# Side-chain changes in a minibinder against bacterial acylphosphatase

The target is a bacterial acylphosphatase, a small enzyme that hydrolyses acyl phosphates. The site comprises a loop leading into a helix, nearby strand residues and a second, hydrophobic loop. A 64-residue minibinder faces it with helices 1 and 3.

Target sequence: MVKKSIERLHATVFGRVQGVSFRFYTRDTASELDLTGWVANRYDGSVEVVAEGPRAALDRLLEFLHQGPPMARIDQVQHEYFPATGEFKHFTIE

Starting binder: NPNLSDDDVLDIYFGQLFGAIGAGDRARAIAVAKEEIGYIRDRADPKFREFLPQLEATLAELQQ

Predicted starting complex, target first:
Amino acid sequence: MVKKSIERLHATVFGRVQGVSFRFYTRDTASELDLTGWVANRYDGSVEVVAEGPRAALDRLLEFLHQGPPMARIDQVQHEYFPATGEFKHFTIE
Amino acid sequence: NPNLSDDDVLDIYFGQLFGAIGAGDRARAIAVAKEEIGYIRDRADPKFREFLPQLEATLAELQQ
């Protein structure tokens, strides 16, 4: 039996990314990938994402974050990977 | 709703708009686009008017 490890992706998305349904698209994408965590608007205008799951699924979510929803303009995606804590049960909008 | 920011309202509108387009519900997409344009012109912070050129083009395409 292959033991799958999970990791944590912490990403911050800069650009015209609020008010374009970014959080809803992120939640739907993460849920389809069976990821847990959250997405939130930051006061500086960026979107913050924390997601946990297998690395391959996190990489797919990261790919979406670089694309964004139709009305978004993505200027930069900063990200880092960490060991997962397993603390999340669902993927939520915060 | 007095508890929603302009960002929250636009999140909902764009989700509804592109959801309706994806579902092939042209009449709903037109209605949502018109309502969103009105909100941006009349109620939202003027900075959101940068969405109007693309949103108005989308509406025109839907009405063809």

Every structure and effect described here comes from computational prediction, not measurement. Each candidate makes one change to the running best, initially the starting binder.

## Candidate 1: p.Phe18Ile

Binder Phe18, in helix 1, rests on target Pro70 and Met71. Can isoleucine take its place?

Result: With p.Phe18Ile, predicted affinity is lower. No reliable pose emerges, but the smaller, branched side chain plausibly covers this hydrophobic loop less well than a ring.

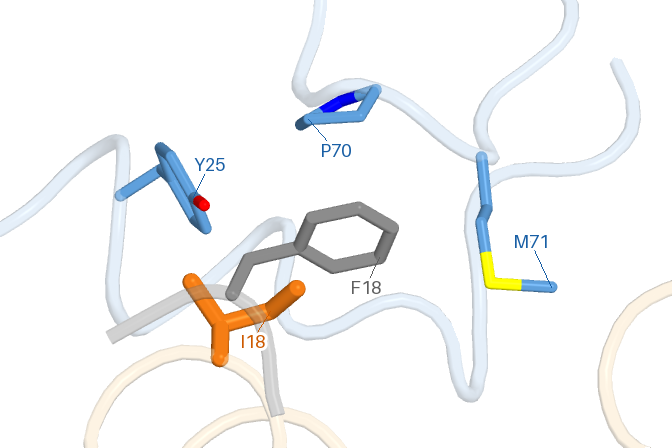
The p.Phe18Ile change, with the old side chain gray, the new one orange, and target Tyr25, Pro70 and Met71 blue. These views use one predicted model apiece and draw its polar contacts as dashes; the discussion ignores those that don't recur across predictions.

## Candidate 2: p.Phe18Val

How does valine fare there?

Result: The p.Phe18Val candidate is expected to be a far weaker binder. Its placement is also uncertain. Valine is smaller than isoleucine, and the trend suggests that reaching target Pro70 and Met71 takes bulk. Phe18 stays.

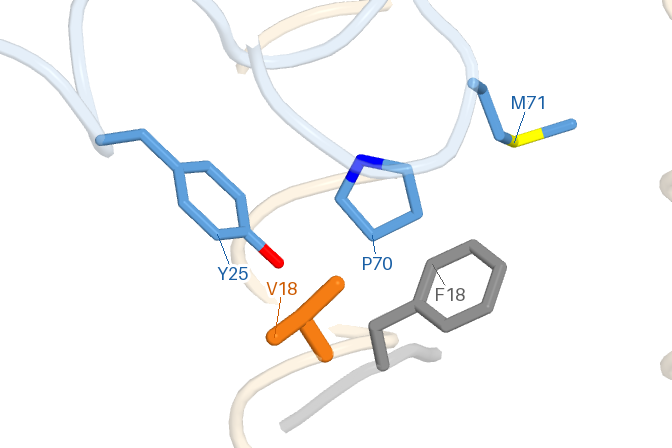
The p.Phe18Val change beside target Tyr25, Pro70 and Met71.

## Candidate 3: p.Phe51Arg

Binder Phe51, in helix 3, lies against target Arg16, Val20 and Met71. What does arginine do here?

Result: Predicted affinity is far lower for p.Phe51Arg. There is no dependable pose to inspect, though a positive charge probably suits neither target Arg16 nor its hydrophobic neighbours.

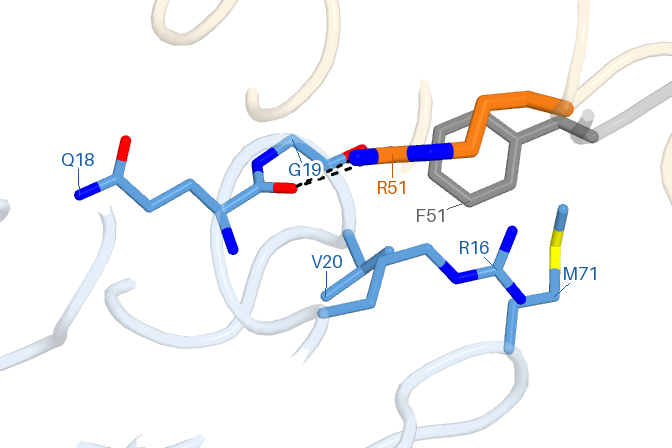
The p.Phe51Arg change near target Arg16, Val20 and Met71.

## Candidate 4: p.Phe14Val

What happens when binder Phe14, in helix 1, shrinks to valine?

Result: The p.Phe14Val candidate outperforms the start in silico and becomes the running best. Valine keeps the ring's contacts with target Val20 and Met71 and adds Ser21. Binder Gly15 loses its backbone hydrogen bond to target Ser21, but helix 3 engages further: Phe51 meets target Gly19, Gln54 hydrogen-bonds to target Arg16, and Leu55 reaches target Met71. A compact side chain may let both helices settle closer.

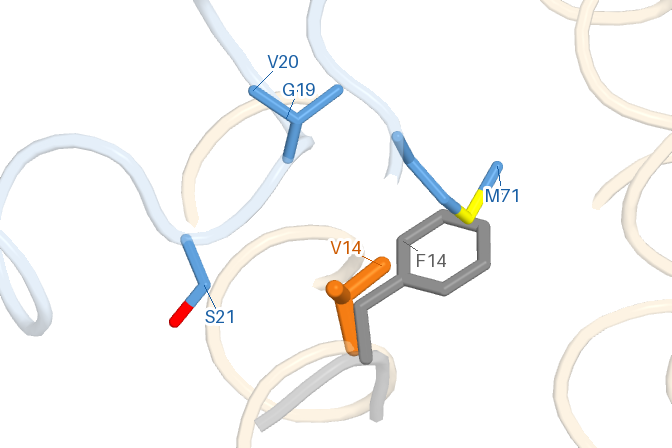
The p.Phe14Val change with target Gly19, Val20, Ser21 and Met71.

## Candidate 5: p.Asp11Thr

Binder Asp11, in helix 1, faces the end of the target's first loop. Can threonine serve?

Result: The p.Asp11Thr change is expected to reduce affinity sharply. Aspartate hydrogen-bonds to the backbone of target Gly19, Val20 and Ser21 and forms a salt bridge with Arg23. Threonine yields no trustworthy pose, and its neutral hydroxyl presumably cannot replace that carboxylate.

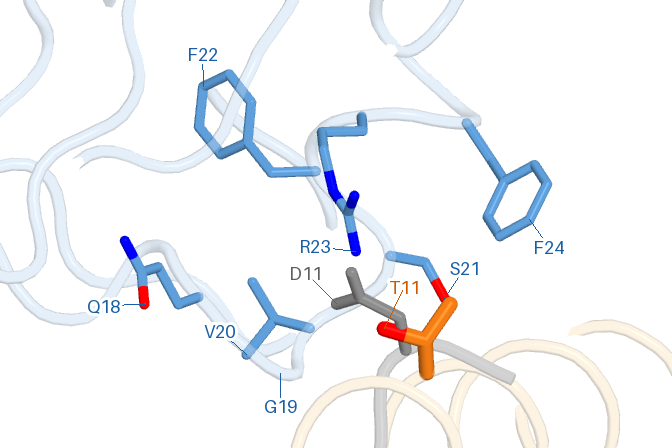
The p.Asp11Thr change amid target residues Gln18 to Phe24.

## Candidate 6: p.Asp7Thr

What about the same exchange one helical turn earlier?

Result: Predicted affinity is higher with p.Asp7Thr, which joins Val14 in the running best. Both side chains touch target Gln18, so the contacts do not explain the gain.

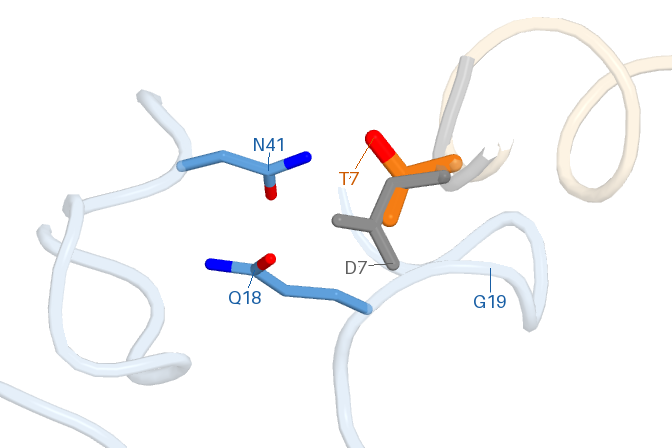
The p.Asp7Thr change near target Gln18, Gly19 and Asn41.

## Candidate 7: p.Val14Glu

How does binder position 14 respond to a charge?

Result: In silico, p.Val14Glu underperforms by a wide margin, so valine stays. Glutamate still meets target Val20 and Met71 but loses Ser21, and binder Leu55 parts from target Met71. Burying a carboxylate against hydrophobic residues is the likely cost.

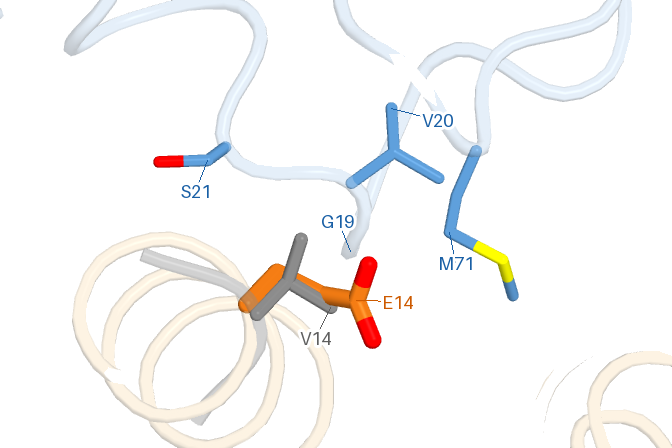
The p.Val14Glu change with target Val20, Ser21 and Met71.

## Candidate 8: p.Gly15Tyr

Binder Gly15, in helix 1, has no side chain. What follows from adding a large one?

Result: The p.Gly15Tyr candidate is expected to be a stronger binder and becomes the running best. Glycine's only contact, present again at this stage, is a backbone hydrogen bond to target Ser21. Tyrosine keeps it, lies against target Phe24, Tyr25 and Asp28, and hydrogen-bonds to Asp28. A ring with a polar tip seems to suit this aromatic and acidic helix face, although binder Glu50 loses contact with target Arg16.

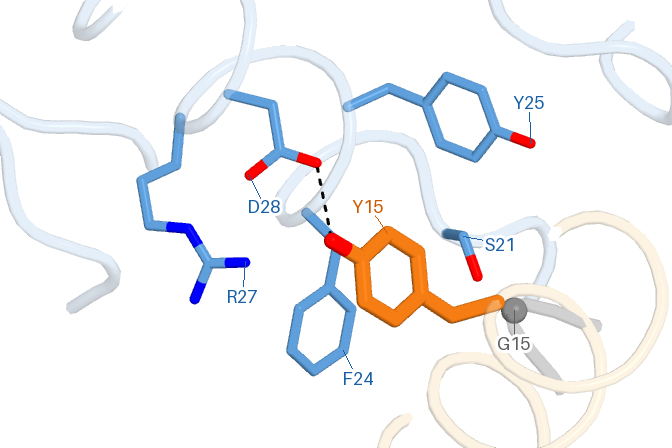
The p.Gly15Tyr change beside target Ser21, Phe24, Tyr25 and Asp28.

## Candidate 9: p.Gln54Glu

Binder Gln54, in helix 3, hydrogen-bonds to target Arg16. Does a negative charge matter here?

Result: Predicted affinity is about the same with p.Gln54Glu, and Gln54 stays. A salt bridge replaces the hydrogen bond while contact with target Met71 disappears, perhaps an even trade.

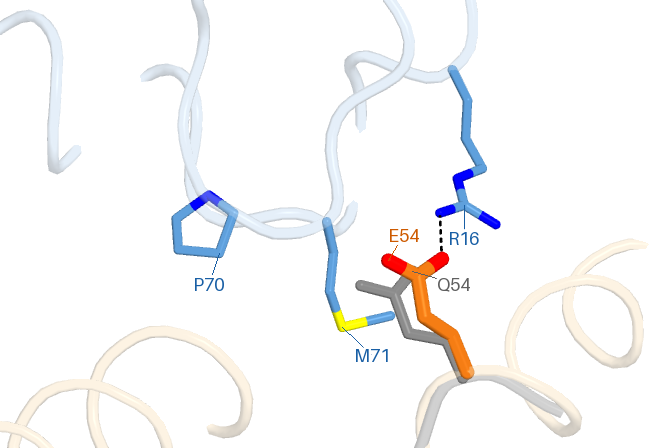
The p.Gln54Glu change near target Arg16, Pro70 and Met71.

## Candidate 10: p.Asp11Asn

Can asparagine, similar in shape but neutral, stand in for binder Asp11?

Result: A far weaker binder is expected from p.Asp11Asn. The binder adopts a different pose, in which asparagine makes no consistent target contact. This suggests that holding the target's loop backbone and Arg23 depends on the charge.

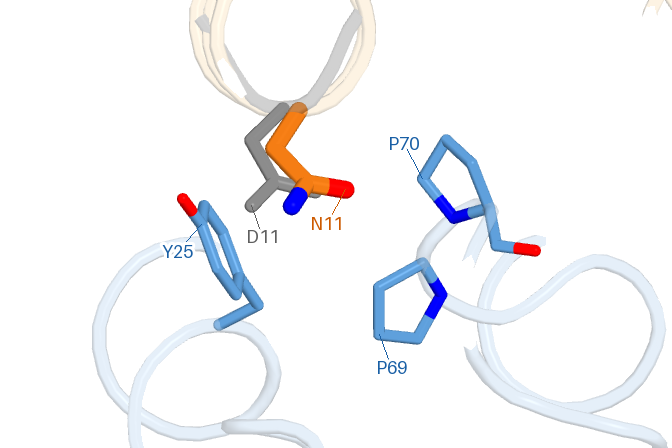
The p.Asp11Asn change, with the old binder overlaid on the new pose, and target Tyr25, Pro69 and Pro70.

## Candidate 11: p.Leu55Met

What does flexible methionine do in place of binder Leu55, in helix 3?

Result: The p.Leu55Met candidate performs on a par with the running best in silico and is not retained. Either side chain touches target Met71, consistent with their similar size and hydrophobicity.

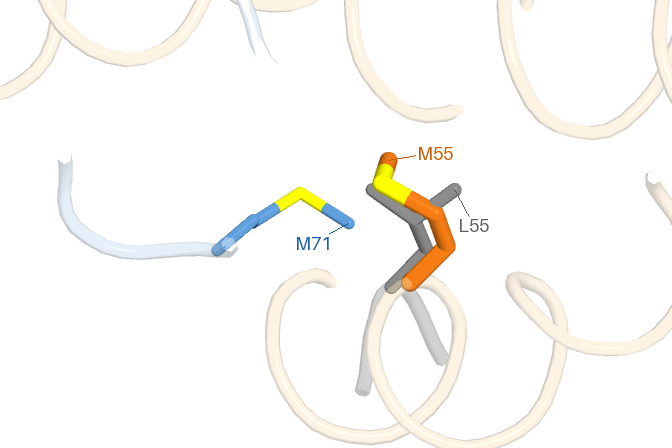
The p.Leu55Met change beside target Met71.

## Candidate 12: p.Phe51His

How does a smaller, more polar ring fare at binder position 51?

Result: With p.Phe51His, predicted affinity is essentially unchanged, and Phe51 stays. Histidine keeps target Arg16, Gly19 and Met71 but loses Val20. Binder Glu50 regains target Arg16, while binder Asp11 stops packing against target Gly19. A flat, largely neutral ring may be enough here.

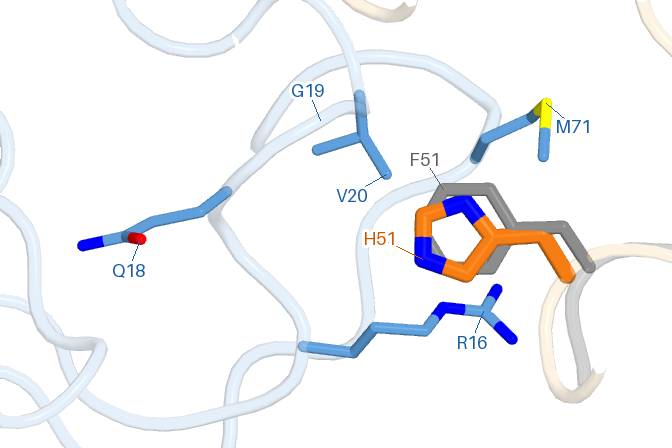
The p.Phe51His change with target Arg16, Gly19, Val20 and Met71.

## Candidate 13: p.Leu55Trp

What does tryptophan bring to binder position 55?

Result: The p.Leu55Trp change is expected to reduce affinity, so leucine stays. Tryptophan still touches target Met71, but binder Phe51 no longer does, and binder Tyr15 loses its backbone hydrogen bond to target Ser21. New hydrogen bonds, from binder Thr7 to target Asn41 and binder Tyr15 to target Arg27, apparently do not compensate. The bulky ring may crowd the surrounding packing.

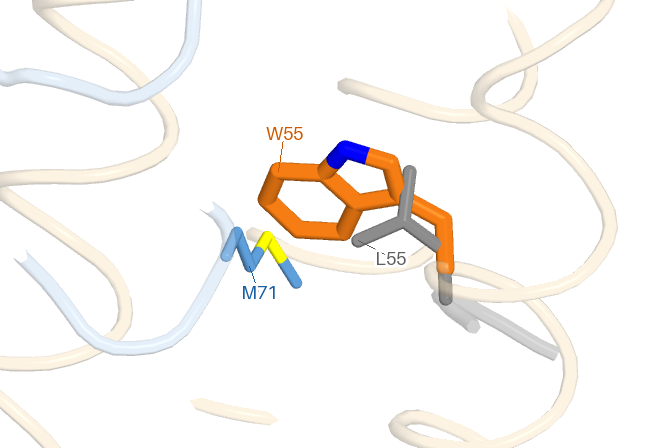
The p.Leu55Trp change beside target Met71.

## Candidate 14: p.Gln54Tyr

How does an aromatic side chain behave at binder position 54?

Result: Predicted affinity holds roughly level for p.Gln54Tyr, which is not carried forward. Tyrosine keeps target Met71 and gives up the hydrogen bond to Arg16, while binder Thr7 gains one to target Asn41.

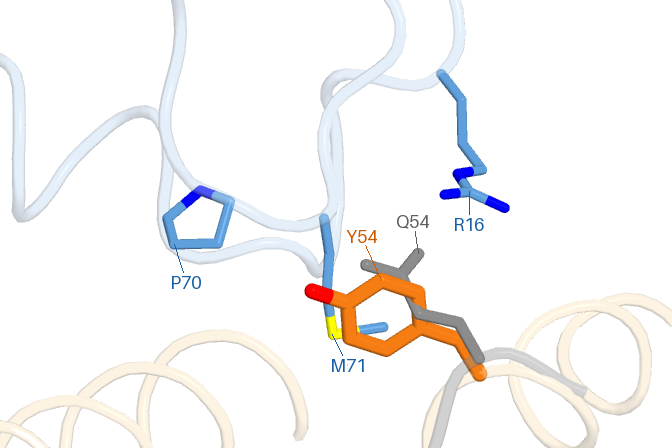
The p.Gln54Tyr change near target Arg16, Pro70 and Met71.

## Candidate 15: p.Gln54Ile

And what of isoleucine, which is purely hydrophobic?

Result: The p.Gln54Ile candidate roughly matches the running best in silico, without replacing it. Contact with target Met71 persists, but the bond to target Arg16 goes, as does binder Asp11's packing against target Gly19. The Arg16 hydrogen bond appears dispensable.

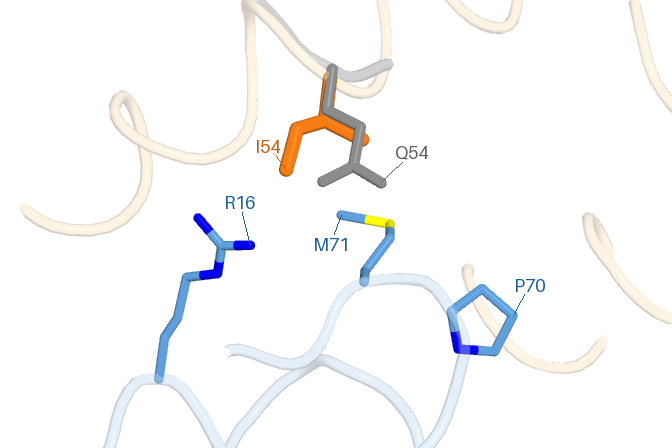
The p.Gln54Ile change near target Arg16, Pro70 and Met71.

## Candidate 16: p.Asp11Glu

Glutamate keeps the charge of binder Asp11 and adds one methylene. What is the effect?

Result: Predicted affinity is far lower with p.Asp11Glu, so aspartate stays. The salt bridge to target Arg23 and the bond to the Gly19 backbone survive, but those to the Val20 and Ser21 backbone do not. Binder Leu10 also loses target Gly19. The longer side chain probably sets the carboxylate out of register with the loop.

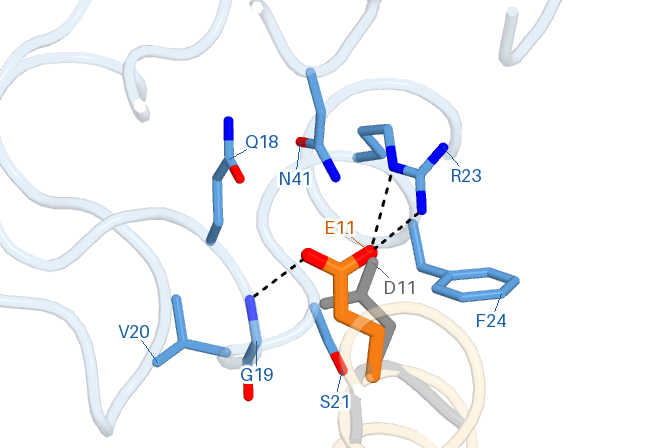
The p.Asp11Glu change with target Gly19, Val20, Ser21 and Arg23.

## Candidate 17: p.Phe51Asp

What happens when binder position 51 presents an acid to target Arg16?

Result: The p.Phe51Asp candidate underperforms in silico and is set aside. Aspartate forms a salt bridge with target Arg16 and keeps Met71, but loses Gly19 and Val20. Binder Thr7 gains target Gly19 and Asn41, while binder Asp11 loses its packing against Gly19. The charge pair seemingly cannot repay the missing ring.

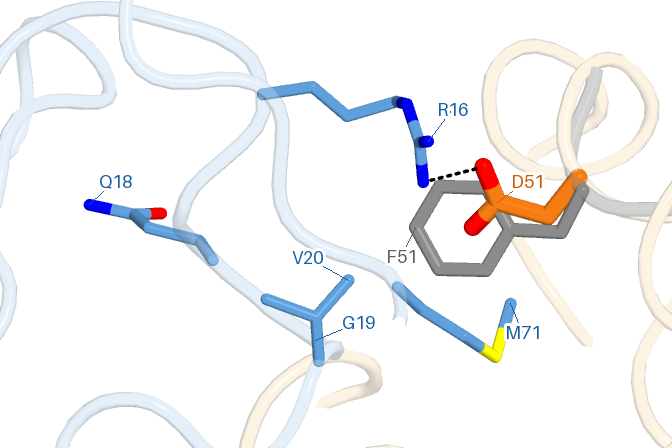
The p.Phe51Asp change with target Arg16, Gly19, Val20 and Met71.

## The resulting design and its interface

The overall best is candidate 8, p.Asp7Thr + p.Phe14Val + p.Gly15Tyr. Its predicted affinity is far higher than the start's, and its interface is modelled with confidence.

Final binder: NPNLSDTDVLDIYVYQLFGAIGAGDRARAIAVAKEEIGYIRDRADPKFREFLPQLEATLAELQQ

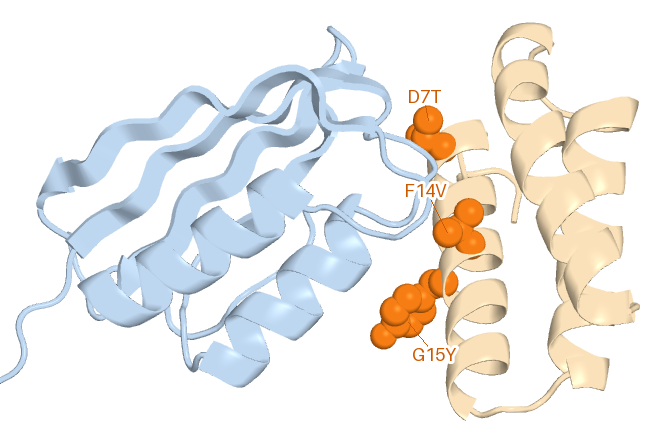
The final complex, with the target pale blue, the binder pale orange and the side chains that differ from the start as orange spheres.

What does this target want? In binder helix 1, the predictions favor Asp11 against the target's Gly19 to Ser21 backbone and Arg23. Both charge and length seem to matter, since threonine, asparagine and glutamate all fare far worse. They also favor compact, hydrophobic Val14 over phenylalanine or glutamate, Tyr15 against target Phe24, Tyr25 and Asp28, and Phe18 over smaller branched residues on target Pro70 and Met71. Binder Thr7 is preferred to aspartate, for reasons that remain unclear.

In binder helix 3, the predictions favor a ring at position 51, phenylalanine or histidine, and disfavor aspartate and especially arginine. Position 54 tolerates varied chemistry. Position 55 does best with a medium-sized hydrophobic side chain against target Met71, leucine or methionine rather than bulky tryptophan.